# Binder Mutations at the Helical Face of a TfoX Domain-Containing Protein

The target is a TfoX domain-containing protein from Bacillota, and the binder is an antibody Fv with a heavy and a light chain.

Target sequence: MMGILSDLPNIGEIVEKQLNDVGITTYEQLKECGSKQAWLKVRAIDPSACIHRLYALEGAILGVKKNQLPIETKAELKNFFNAFSK

Starting binder: VH: EVQLQQSGPGLVKPSQTLSLTCAISGDSISSGFIFWNWIRQSPSRGLEWLGRTLVLDFVLNDYAVSVKSRITINPDTSKNQFSLQLNSVTPEDTAVYYCARSRYDESSGSFYWGFDVWGQGTMVTVSS VL: QAVVTQPASVSGSPGQSITISCTGTSSNTDLLRYVSWYQQHPGKAPKLIIYEVSKRPSGISYRFSGSKSGNTASLTISGLQAEDEANYYCSSDLSEPSFGGGTKVTVL

This is the structural model for those sequences.
């Protein structure tokens, strides 16, 4: 997976810009950061980041559309979202 | 074994700043999705969560609405400590102050652990 | 205003089981999704005894159990012993944690 984050599933130009603004510019950086930490960074600059943004980031890392995430993965991400959201 | 050791003065005059420090041993302040919290307890208000800091490659702080205008929590990674500053105190801020750890840890099938480690407590009296 | 409420006191005789309730003050059942329970003896810091509704940390007796139904979480202490005499607090685990007012357990 090369360079441009908006080539990944679930990542459009707006989310790519947000990731770039927080220092995540490549797939390798996103994968190393993980969806949970990346989501927290994005939320620090965009407080409206919702759970679907978190699903989108995990899907992008796994190479699948967010609606194709395993049920267990979605449940875990929901627990994380609830523990860290206001 | 993770331990939290508190320090700071127990007597503060009204309108001054309450300052406490919590030293962490047996864990690193930046070791994961771990919140480092301040909680206080008084007879009239019971247990009251004040705020927390999360230290990753950046710092994320959350504060209780009731104290948000007066509170600052600062992590110090080099000393493995975190502090509480509460400005403009009044006698209503008289309480036992605790630091406490809470964490998110998916590796054991558990996600949110509650406040699993507590400091010893510091009685702070706000009085002239 | 407390987000969760507890009875002020509960008592029982040695060997009995007692239950302490923790009820959300709103219809939002998510308040208790990650409820935790704390035991506090006089002059001591609170101690976590139950997290995530029903899980026990290492070192906590199996006599302590937790459950939830609807908008009410419950802590049950079976085989009540004198050392169980303490204050017990529940806590919501939402974005701004909120503690109940506490329940004094008396062993008769």
């Amino acid at each position: 997976m090369m360079g441009i984050l908006s080539d990944l599933p679930n990542i459009g130009e707006i989310v790519e810009k947000q990731l770039n603004d927080v220092g995540i510019t490549t797939y390798e950086q996103l994968k190393e950061c993980g969806s949970k930490q990346a989501w927290l960074k994005v939320r620090a600059i965009d407080p409206s980041a919702c759970i679907h943004r978190l699903y989108a980031l995990e899907g992008a890392i796994l190479g699948v559309k967010k609606n194709q995430l395993p049920i267990e993965t979605k449940a875990e991400l929901k627990n994380f979202f609830n523990a860290f959201s206001k | 074994e993770v331990q939290l050791q508190q320090s700071g003065p127990g007597l503060v005059k009204p309108s001054q700043t309450l300052s406490l420090t919590c030293a962490i041993s047996g864990d690193s302040i930046s070791s994961g999705f771990i919140f480092w919290n301040w909680i206080r307890q008084s007879p009239s208000r019971g247990l009251e969560w004040l705020g927390r800091t999360l230290v990753l490659d950046f710092v994320l702080n959350d504060y209780a609405v009731s104290v948000k205008s007066r509170i600052t929590i600062n992590p110090d990674t080099s000393k493995n400590q975190f502090s509480l500053q509460l400005n403009s105190v009044t006698p209503e801020d008289t309480a036992v102050y605790y630091c406490a750890r809470s964490r998110y840890d998916e590796s054991s099938g558990s996600f949110y652990w509650g406040f699993d480690v507590w400091g010893q407590g510091t009685m702070v009296t706000v009085s002239s | 205003q407390a987000v969760v409420t507890q009875p002020a006191s509960v008592s029982g005789s040695p060997g009995q089981s007692i239950t302490i309730s923790c009820t959300g003050t709103s219809s939002n059942t998510d308040l208790l999704r990650y409820v935790s329970w704390y035991q506090q003896h006089p002059g001591k810091a609170p101690k976590l005894i139950i997290y995530e509704v029903s899980k026990r940390p290492s070192g906590i007796s199996y006599r302590f159990s937790g459950s939830k139904s609807g908008n009410t979480a419950s802590l049950t202490i079976s085989g009540l012993q004198a050392e169980d005499e303490a204050n017990y607090y529940c806590s919501s685990d939402l974005s701004e944690p909120s503690f109940g007012g506490g329940t004094k357990v008396t062993v008769l």

Every structure and every effect on binding described here was computed by a structure prediction model, not measured. Residues are numbered sequentially along each chain.

## Round 1: Heavy-Chain Glu106 to Alanine, Light-Chain Ser95 to Proline

The first mutations are alanine in place of heavy-chain Glu106 and proline in place of light-chain Ser95. Glu106, in CDR-H3, forms a salt bridge with target Lys36 but also sits close to Glu76, which carries the same charge. Ser95, in CDR-L3, hydrogen-bonds to the backbone of target Ser85.

Per the model, this pair probably lowers affinity for the target by a large margin, so the starting design remains the best so far. The complex has no reliable predicted placement, which leaves no new contacts to read. A likely reason is that alanine cannot replace the charge, nor proline's side chain the hydrogen bond.

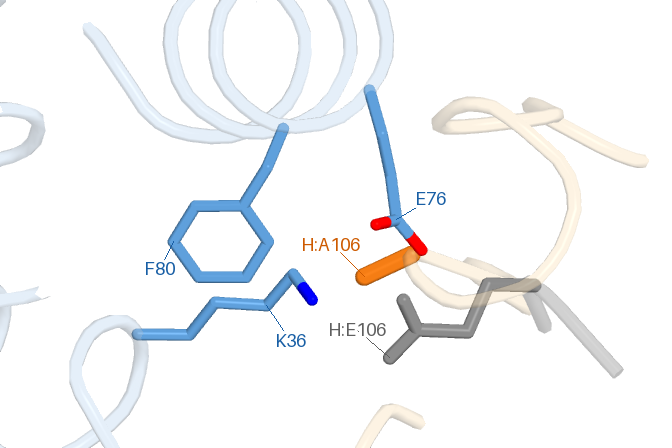
Alanine (orange) in place of heavy-chain Glu106 (gray), laid onto the earlier design's pose, with target Lys36, Glu76 and Phe80 in blue. The close-ups each come from a single predicted structure, whose polar contacts are dashed; some don't hold up in repeat predictions, and the text doesn't count them.

## Round 2: Heavy-Chain Phe111 to Tyrosine, Light-Chain Arg33 to Lysine

Here tyrosine takes the place of heavy-chain Phe111, and lysine that of light-chain Arg33. Phe111, in CDR-H3, rests against target Glu76 and Asn79. Arg33, in CDR-L1, lies against Asn82.

Once both mutations are adopted, the binder is predicted to bind the target about as before, and the best design so far is kept. Tyr111 has no lasting contact, while Lys33 hydrogen-bonds to Asn79. Elsewhere, heavy-chain Arg52 gains a hydrogen bond to the backbone of Ser85, but Tyr104 loses its own to the backbone of Glu76. These gains and losses may roughly cancel.

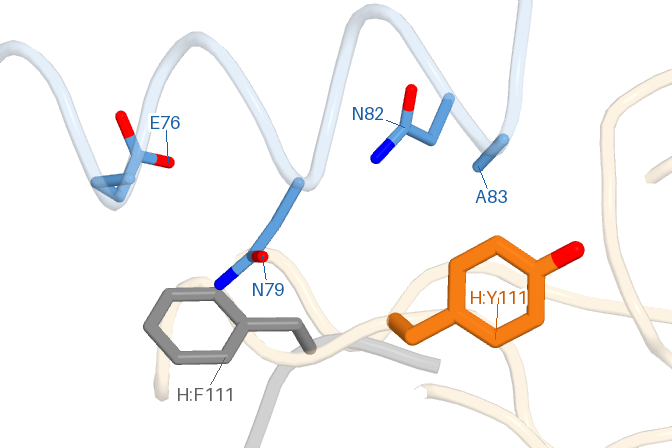
Tyrosine in place of heavy-chain Phe111, with target Glu76, Asn79, Asn82 and Ala83.

## Round 3: Heavy-Chain Phe58 to Leucine, Heavy-Chain Tyr104 to Phenylalanine

Two heavy-chain aromatics change: leucine in place of Phe58 and phenylalanine in place of Tyr104. Phe58, in CDR-H2, covers target Leu40 and Lys41. Tyr104, in CDR-H3, lies against Lys36, Phe80 and Phe84 and hydrogen-bonds to the backbone of Glu76.

It seems that this pair, when placed in the best design so far, is strongly unfavorable to predicted binding, and it is not carried forward. The model settles on no dependable arrangement. Leucine lacks an aromatic ring, and phenylalanine gives up a polar hydroxyl without adding surface; either loss may contribute.

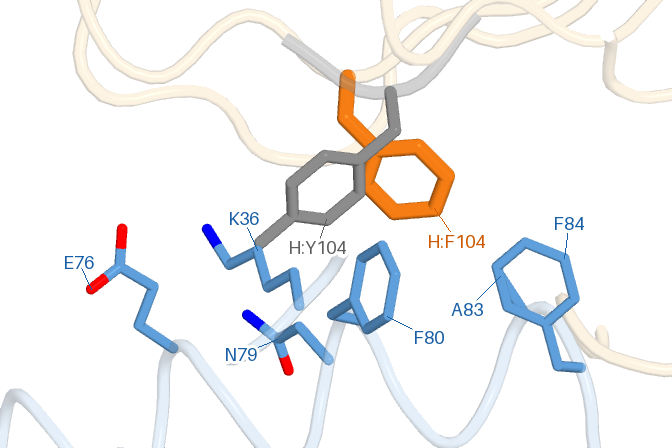
Phenylalanine in place of heavy-chain Tyr104, with target Lys36, Glu76, Asn79, Phe80, Ala83 and Phe84.

## Round 4: Heavy-Chain Asp57 to Glutamine, Heavy-Chain Tyr104 to Glutamine

Glutamine now replaces both heavy-chain Asp57 and heavy-chain Tyr104. Asp57, in CDR-H2, forms a salt bridge with target Lys41; Tyr104 has the contacts described in the previous round.

Introducing the two glutamines is predicted to decrease the binder's affinity for the target greatly, so the best design so far stands. Again the predicted complex is too uncertain to yield contacts. Glutamine is neutral, so it cannot keep the salt bridge, and it has no ring to lay against the phenylalanines.

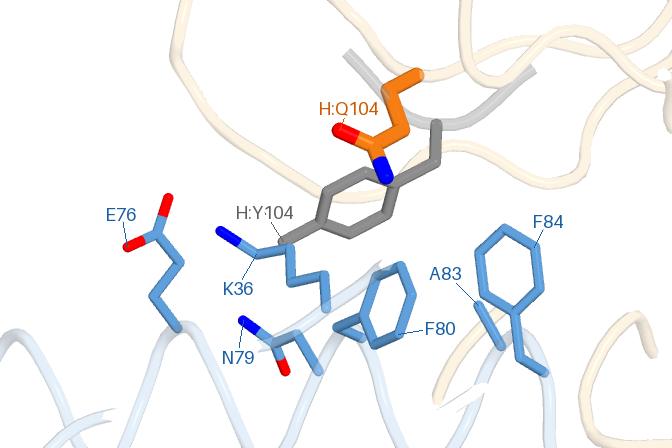
Glutamine in place of heavy-chain Tyr104, laid onto the earlier design's pose, with target Lys36, Glu76, Asn79, Phe80, Ala83 and Phe84.

## Round 5: Heavy-Chain Asp57 to Glycine, Heavy-Chain Tyr104 to Phenylalanine

The same positions are tested with glycine in place of heavy-chain Asp57 and phenylalanine in place of heavy-chain Tyr104. At stake are the salt bridge with target Lys41 and the contacts of Tyr104 with Lys36, Glu76, Phe80 and Phe84.

When the pair was modeled, the complex with the target was plainly destabilized, and the mutations are dropped. No trustworthy pose emerges. Glycine has no side chain to answer the lysine's charge, which probably costs binding, though the pair does not separate this from the change at Tyr104.

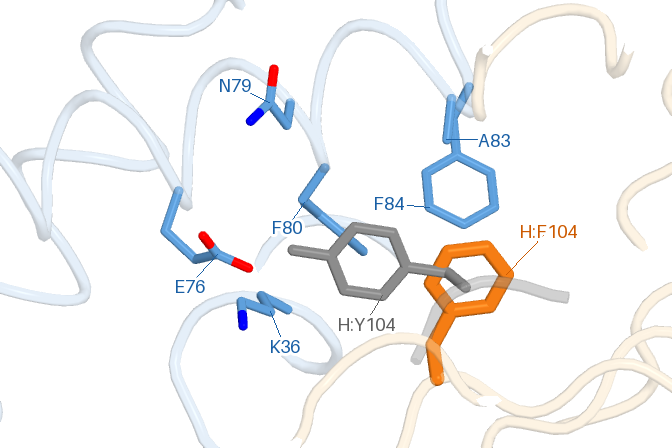
Phenylalanine in place of heavy-chain Tyr104, with target Lys36, Glu76, Asn79, Phe80, Ala83 and Phe84.

## Round 6: Heavy-Chain Phe111 to Tyrosine, Light-Chain Leu94 to Glutamine

Tyrosine returns in place of heavy-chain Phe111, this time with glutamine in place of light-chain Leu94. Phe111 rests against target Glu76 and Asn79; Leu94, in CDR-L3, has no lasting target contact.

With these mutations, the binder is expected to bind more tightly, and both are carried forward in a new best design so far. Tyr111 makes only slight contact with Asn79 and Ala83, and Gln94 only grazes Asn82. Heavy-chain Leu54 newly meets Leu40, and Leu60 meets Arg43. Polar glutamine may suit the area around Asn82, but contacts this light do not fully explain the gain.

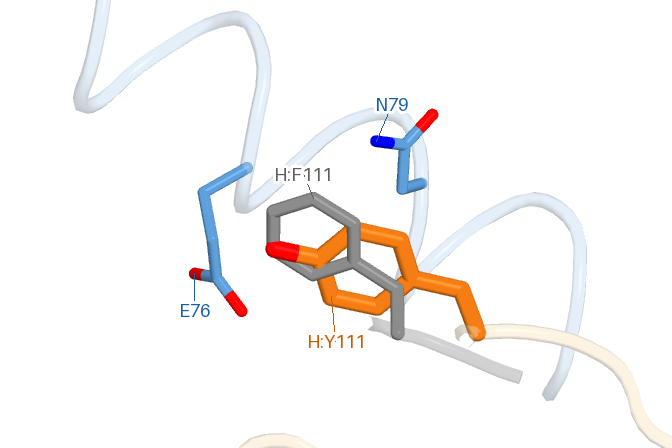
Tyrosine in place of heavy-chain Phe111, with target Glu76 and Asn79.

## Round 7: Heavy-Chain Ser108 to Proline, Light-Chain Arg33 to Lysine

Proline replaces heavy-chain Ser108, and lysine replaces light-chain Arg33. Ser108, in CDR-H3, has no steady target contact, whereas Arg33 lies against target Asn82.

Per the model, this pair probably lowers affinity for the target, so the best design so far does not change. Pro108 still makes no steady contact, and Lys33 hydrogen-bonds to Asn79. The contacts do not explain the loss; proline's rigidity may disturb the loop, but that is only a possibility.

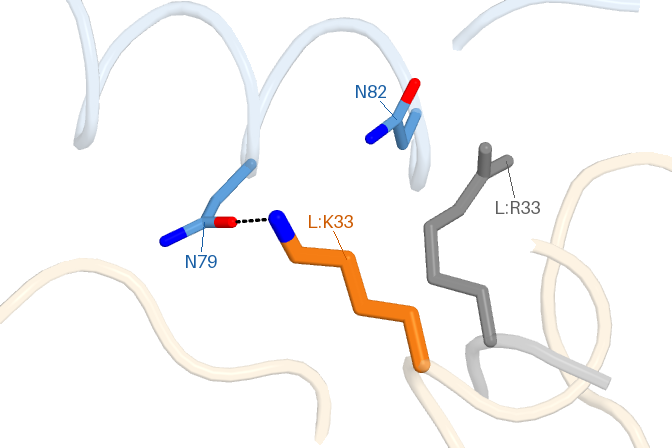
Lysine in place of light-chain Arg33, with target Asn79 and Asn82.

## Round 8: Heavy-Chain Arg52 to Leucine, Light-Chain Arg33 to Histidine

Leucine takes the place of heavy-chain Arg52, and histidine that of light-chain Arg33. Arg52, in CDR-H2, hydrogen-bonds to the backbone of target Ser85 despite lying near like-charged Arg43. Arg33 touches Asn82.

Once both are adopted, the binder is predicted to bind the target far more loosely, and the previous design is retained. Leu52 finds no steady contact, His33 only brushes Asn82, and heavy-chain Leu54 and Leu60 lose contacts with Leu40, Arg43 and Ala44. Leucine's side chain cannot hydrogen-bond, a likely part of the cost.

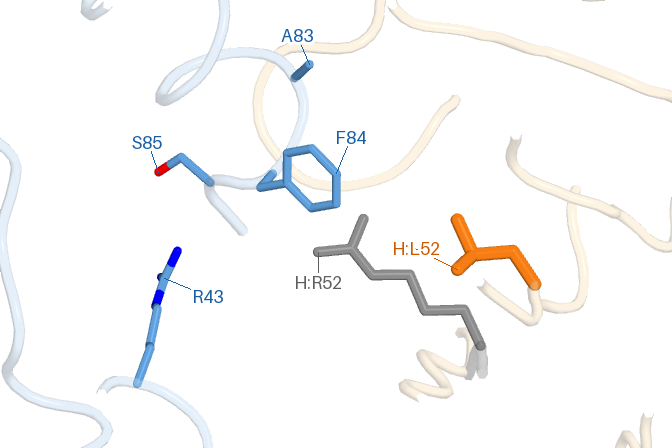
Leucine in place of heavy-chain Arg52, with target Arg43, Ala83, Phe84 and Ser85.

## Round 9: Heavy-Chain Glu106 to Leucine, Light-Chain Pro97 to Isoleucine

Leucine replaces heavy-chain Glu106, and isoleucine replaces light-chain Pro97. Glu106 pairs with target Lys36 while lying near Glu76; Pro97, in CDR-L3, has no steady contact.

It seems that this pair, when placed in the best design so far, is unfavorable to predicted binding, and it is set aside. Leu106 now meets Phe80, and Ile97 meets Lys86. Light-chain Asp93 also gains a salt bridge with Lys86, yet heavy-chain Phe33 loses Phe80 and Leu54 loses Leu40. The new greasy contacts probably do not repay the lost charge pairing and rearranged surface.

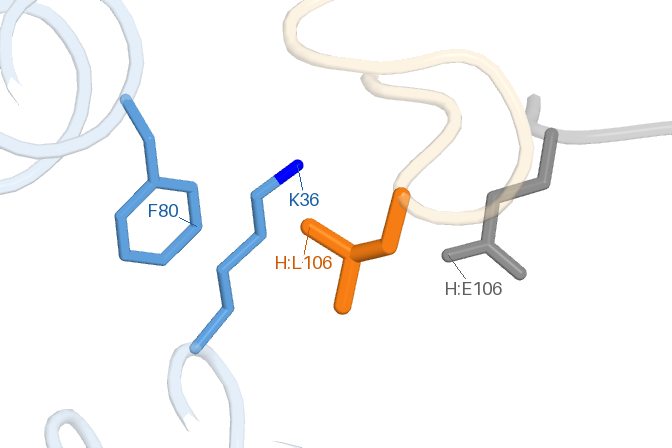
Leucine in place of heavy-chain Glu106, with the old binder laid onto the new pose and target Lys36 and Phe80 shown.

## Round 10: Heavy-Chain Ser108 to Proline, Light-Chain Glu96 to Tyrosine

Proline is placed again at heavy-chain Ser108, now with tyrosine in place of light-chain Glu96. Ser108 has no steady target contact, and Glu96, in CDR-L3, only lightly meets target Lys86.

Introducing these mutations is predicted to decrease the binder's affinity for the target, so neither is kept. Tyr96 lies more fully against Lys86, but heavy-chain Leu54 loses Leu40 and Leu60 loses Arg43. Tyrosine also removes a negative charge near a lysine, which may matter.

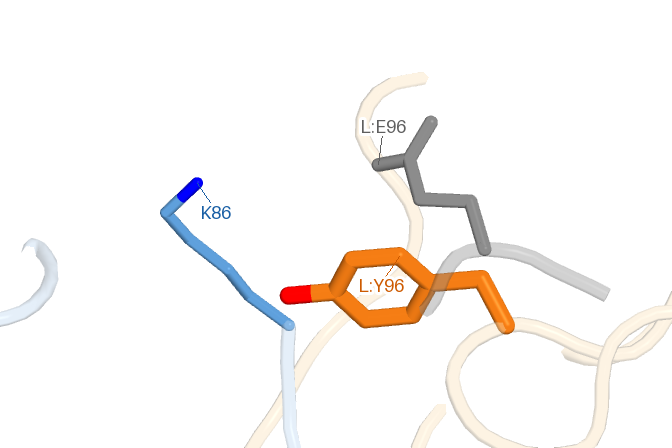
Tyrosine in place of light-chain Glu96, with target Lys86.

## Round 11: Heavy-Chain Phe58 to Serine, Heavy-Chain Tyr112 to Threonine

Serine replaces heavy-chain Phe58, and threonine replaces heavy-chain Tyr112. Phe58 covers target Leu40 and Lys41, while Tyr112, in CDR-H3, rests against Ala83.

When the pair was modeled, the complex was severely destabilized, and the best design so far is unchanged. No confident arrangement remains to inspect. Both replacements are small and lack a ring, so lost contact surface is a reasonable inference.

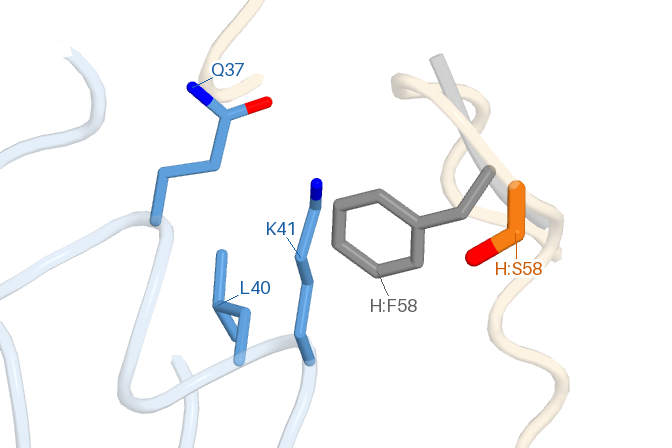
Serine in place of heavy-chain Phe58, laid onto the earlier design's pose, with target Gln37, Leu40 and Lys41.

## Round 12: Heavy-Chain Phe58 to Aspartate, Heavy-Chain Leu60 to Tyrosine

Aspartate replaces heavy-chain Phe58, and tyrosine replaces heavy-chain Leu60. Phe58 covers target Leu40 and Lys41; Leu60, also in CDR-H2, lies against Arg43 and Ala44.

With these mutations, the binder is expected to bind less tightly, and they are not carried forward. Asp58 does form a salt bridge with Lys41, and Tyr60 reaches Leu40. However, heavy-chain Phe33 and Leu54 both lose Leu40. The added charge pair probably does not compensate for reduced hydrophobic cover.

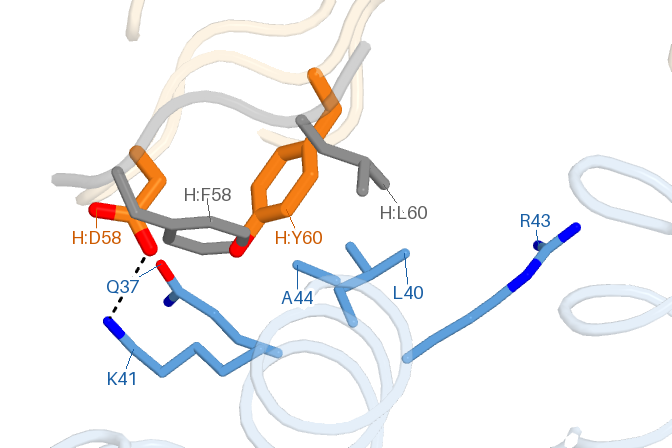
Tyrosine in place of heavy-chain Leu60 and aspartate in place of heavy-chain Phe58, with target Gln37, Leu40, Lys41, Arg43 and Ala44.

## Round 13: Heavy-Chain Asp57 to Lysine, Heavy-Chain Tyr112 to Aspartate

Lysine replaces heavy-chain Asp57, and aspartate replaces heavy-chain Tyr112. Asp57 holds its salt bridge with target Lys41, and Tyr112 rests against Ala83.

Per the model, this pair probably lowers affinity for the target drastically, and the best design so far remains. The predicted pose is unreliable. Lysine would put a positive charge where the target already has one, so repulsion is a likely contributor.

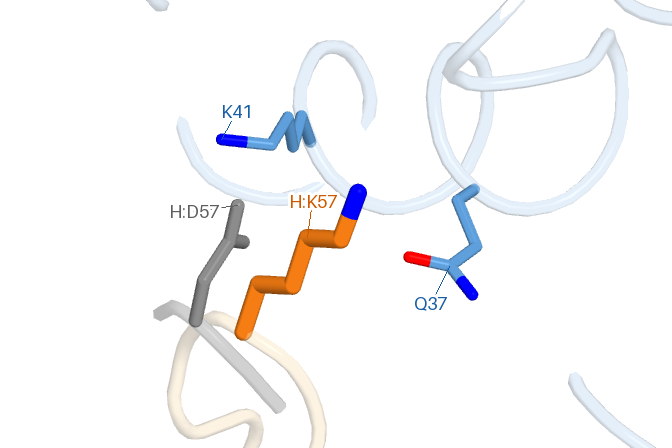
Lysine in place of heavy-chain Asp57, with target Gln37 and Lys41.

## Round 14: Heavy-Chain Phe33 to Tryptophan, Heavy-Chain Phe58 to Valine

Tryptophan replaces heavy-chain Phe33, and valine replaces heavy-chain Phe58. Phe33, in CDR-H1, touches target Leu40, Phe80 and Phe84; Phe58 covers Leu40 and Lys41.

Once both are adopted, the binder is predicted to bind the target much more loosely, so the earlier residues stay. No firm placement is found. Tryptophan may be too bulky for its site and valine too small for its own, but the pair cannot apportion the loss.

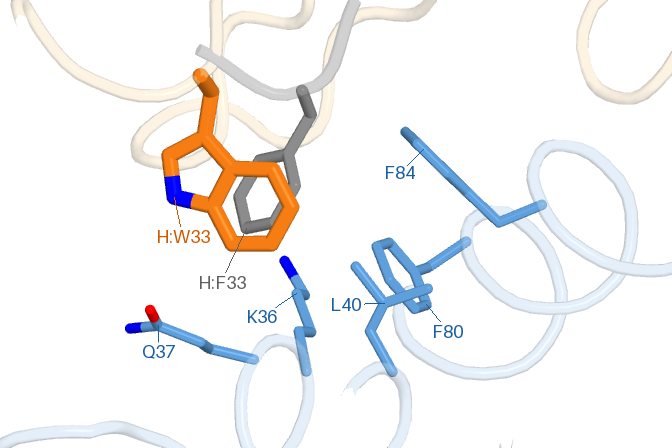
Tryptophan in place of heavy-chain Phe33, with target Lys36, Gln37, Leu40, Phe80 and Phe84.

## Round 15: Heavy-Chain Tyr104 to Tryptophan, Heavy-Chain Tyr112 to Isoleucine

Tryptophan replaces heavy-chain Tyr104, and isoleucine replaces heavy-chain Tyr112. Tyr104 hydrogen-bonds to target Lys36 and Glu76 and lies against Phe80 and Phe84. Tyr112 rests against Ala83.

It seems that this pair, when placed in the best design so far, is favorable to predicted binding; both mutations are carried forward. Trp104 spans Lys36, Glu76, Asn79, Phe80 and Phe84, while Ile112 has no steady contact. The backbone of Tyr111 and the side chain of Trp113 gain hydrogen bonds to Asn79, though light-chain Tyr34 loses one there. Tryptophan's larger aromatic surface probably helps, but isoleucine's share is unresolved.

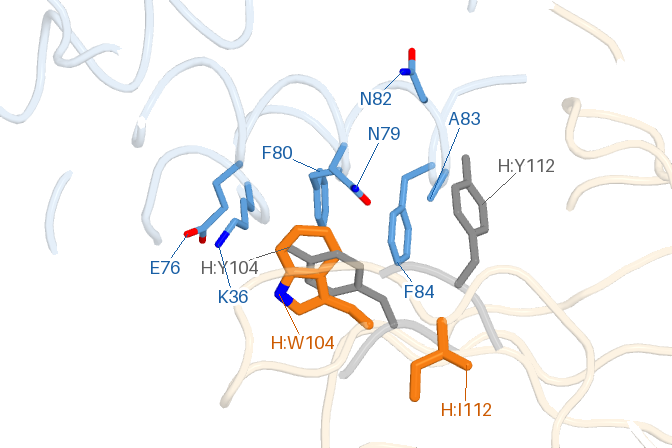
Tryptophan in place of heavy-chain Tyr104 and isoleucine in place of heavy-chain Tyr112, with target Lys36, Glu76, Asn79, Phe80, Asn82, Ala83 and Phe84.

## Round 16: Heavy-Chain Leu56 to Phenylalanine, Heavy-Chain Leu60 to Phenylalanine

Phenylalanine replaces both heavy-chain Leu56 and heavy-chain Leu60. Leu56, in CDR-H2, lies against target Gln37, and Leu60 lies against Arg43 and Ala44.

Introducing the two phenylalanines is predicted to decrease the binder's affinity for the target sharply, and the best design so far is retained. The complex loses its confident pose. Phenylalanine is bulkier than leucine, so crowding is plausible, though unproven.

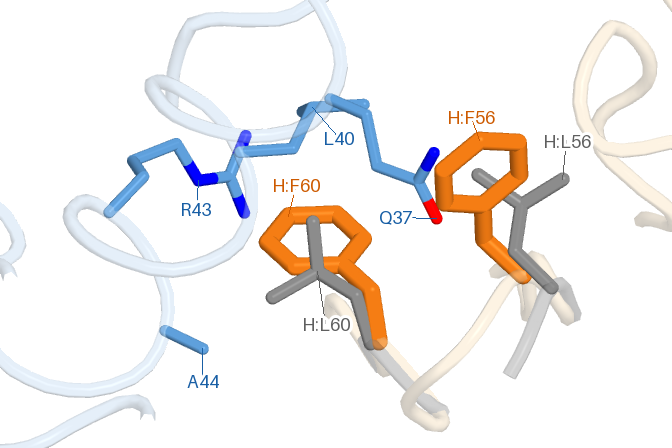
Phenylalanine in place of heavy-chain Leu60 and Leu56, laid onto the earlier design's pose, with target Gln37, Leu40, Arg43 and Ala44.

## Round 17: Heavy-Chain Asp57 to Glycine, Light-Chain Tyr34 to Phenylalanine

Glycine replaces heavy-chain Asp57, and phenylalanine replaces light-chain Tyr34. Asp57 pairs with target Lys41, and Tyr34, in CDR-L1, touches and hydrogen-bonds to Asn82.

When the pair was modeled, the complex was destabilized, so neither mutation is kept. Gly57 has no steady contact, and Phe34 only skims Asn79. The heavy chain also loses the hydrogen bonds from Tyr111 and Trp113 to Asn79. Losing a charge and a polar hydroxyl probably weakens the interface.

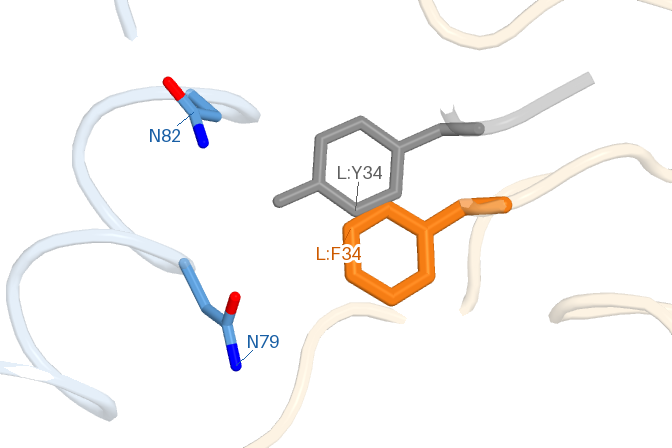
Phenylalanine in place of light-chain Tyr34, with target Asn79 and Asn82.

## The Final Design

The best design overall is the one from Round 15. It differs from the start by heavy-chain Trp104, Tyr111 and Ile112 and light-chain Gln94, and it is predicted to bind far more tightly than the starting binder.

Final binder: VH: EVQLQQSGPGLVKPSQTLSLTCAISGDSISSGFIFWNWIRQSPSRGLEWLGRTLVLDFVLNDYAVSVKSRITINPDTSKNQFSLQLNSVTPEDTAVYYCARSRWDESSGSYIWGFDVWGQGTMVTVSS VL: QAVVTQPASVSGSPGQSITISCTGTSSNTDLLRYVSWYQQHPGKAPKLIIYEVSKRPSGISYRFSGSKSGNTASLTISGLQAEDEANYYCSSDQSEPSFGGGTKVTVL

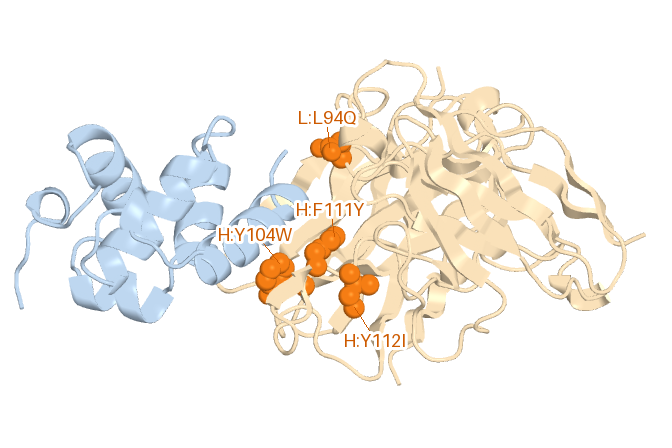
The whole final complex, with the target in pale blue, the binder in pale orange and the side chains that differ from the start as orange spheres.

## What This Target Wants from a Binder

The predictions favor a heavy-chain hydrophobic and aromatic surface against the target's helices. Phe33 and Trp104 anchor it around Lys36, Phe80 and Phe84. At position 104, tryptophan appears in an improved pair, while phenylalanine and glutamine appear only in weakened ones. At position 58, an aromatic ring looks valuable over Leu40 and Lys41: leucine, serine, aspartate and valine all accompany losses, even when aspartate gains a salt bridge.

Charge matters beside this surface. Heavy-chain Asp57 suits Lys41, and every replacement tried there belongs to a weaker pair. Arg52 is best kept for its hydrogen bond to the backbone of Ser85. Glu106 is less clear: both replacements accompany losses, yet it has no listed contact in the final model.

In CDR-H2, leucine is the safer choice at positions 56 and 60, since the larger side chains tried came with losses. On the light chain, Tyr34 offers a polar contact to Asn82, and Glu96 pairs with Lys86 in the final model. Proline at heavy-chain position 108 is best avoided, although its two partners leave its own effect uncertain.

Partners also matter. Tyr111 is neutral beside light-chain Lys33 but part of a gain beside Gln94. Because every round changes two residues, these lessons are leads for single-mutation tests, not settled rules.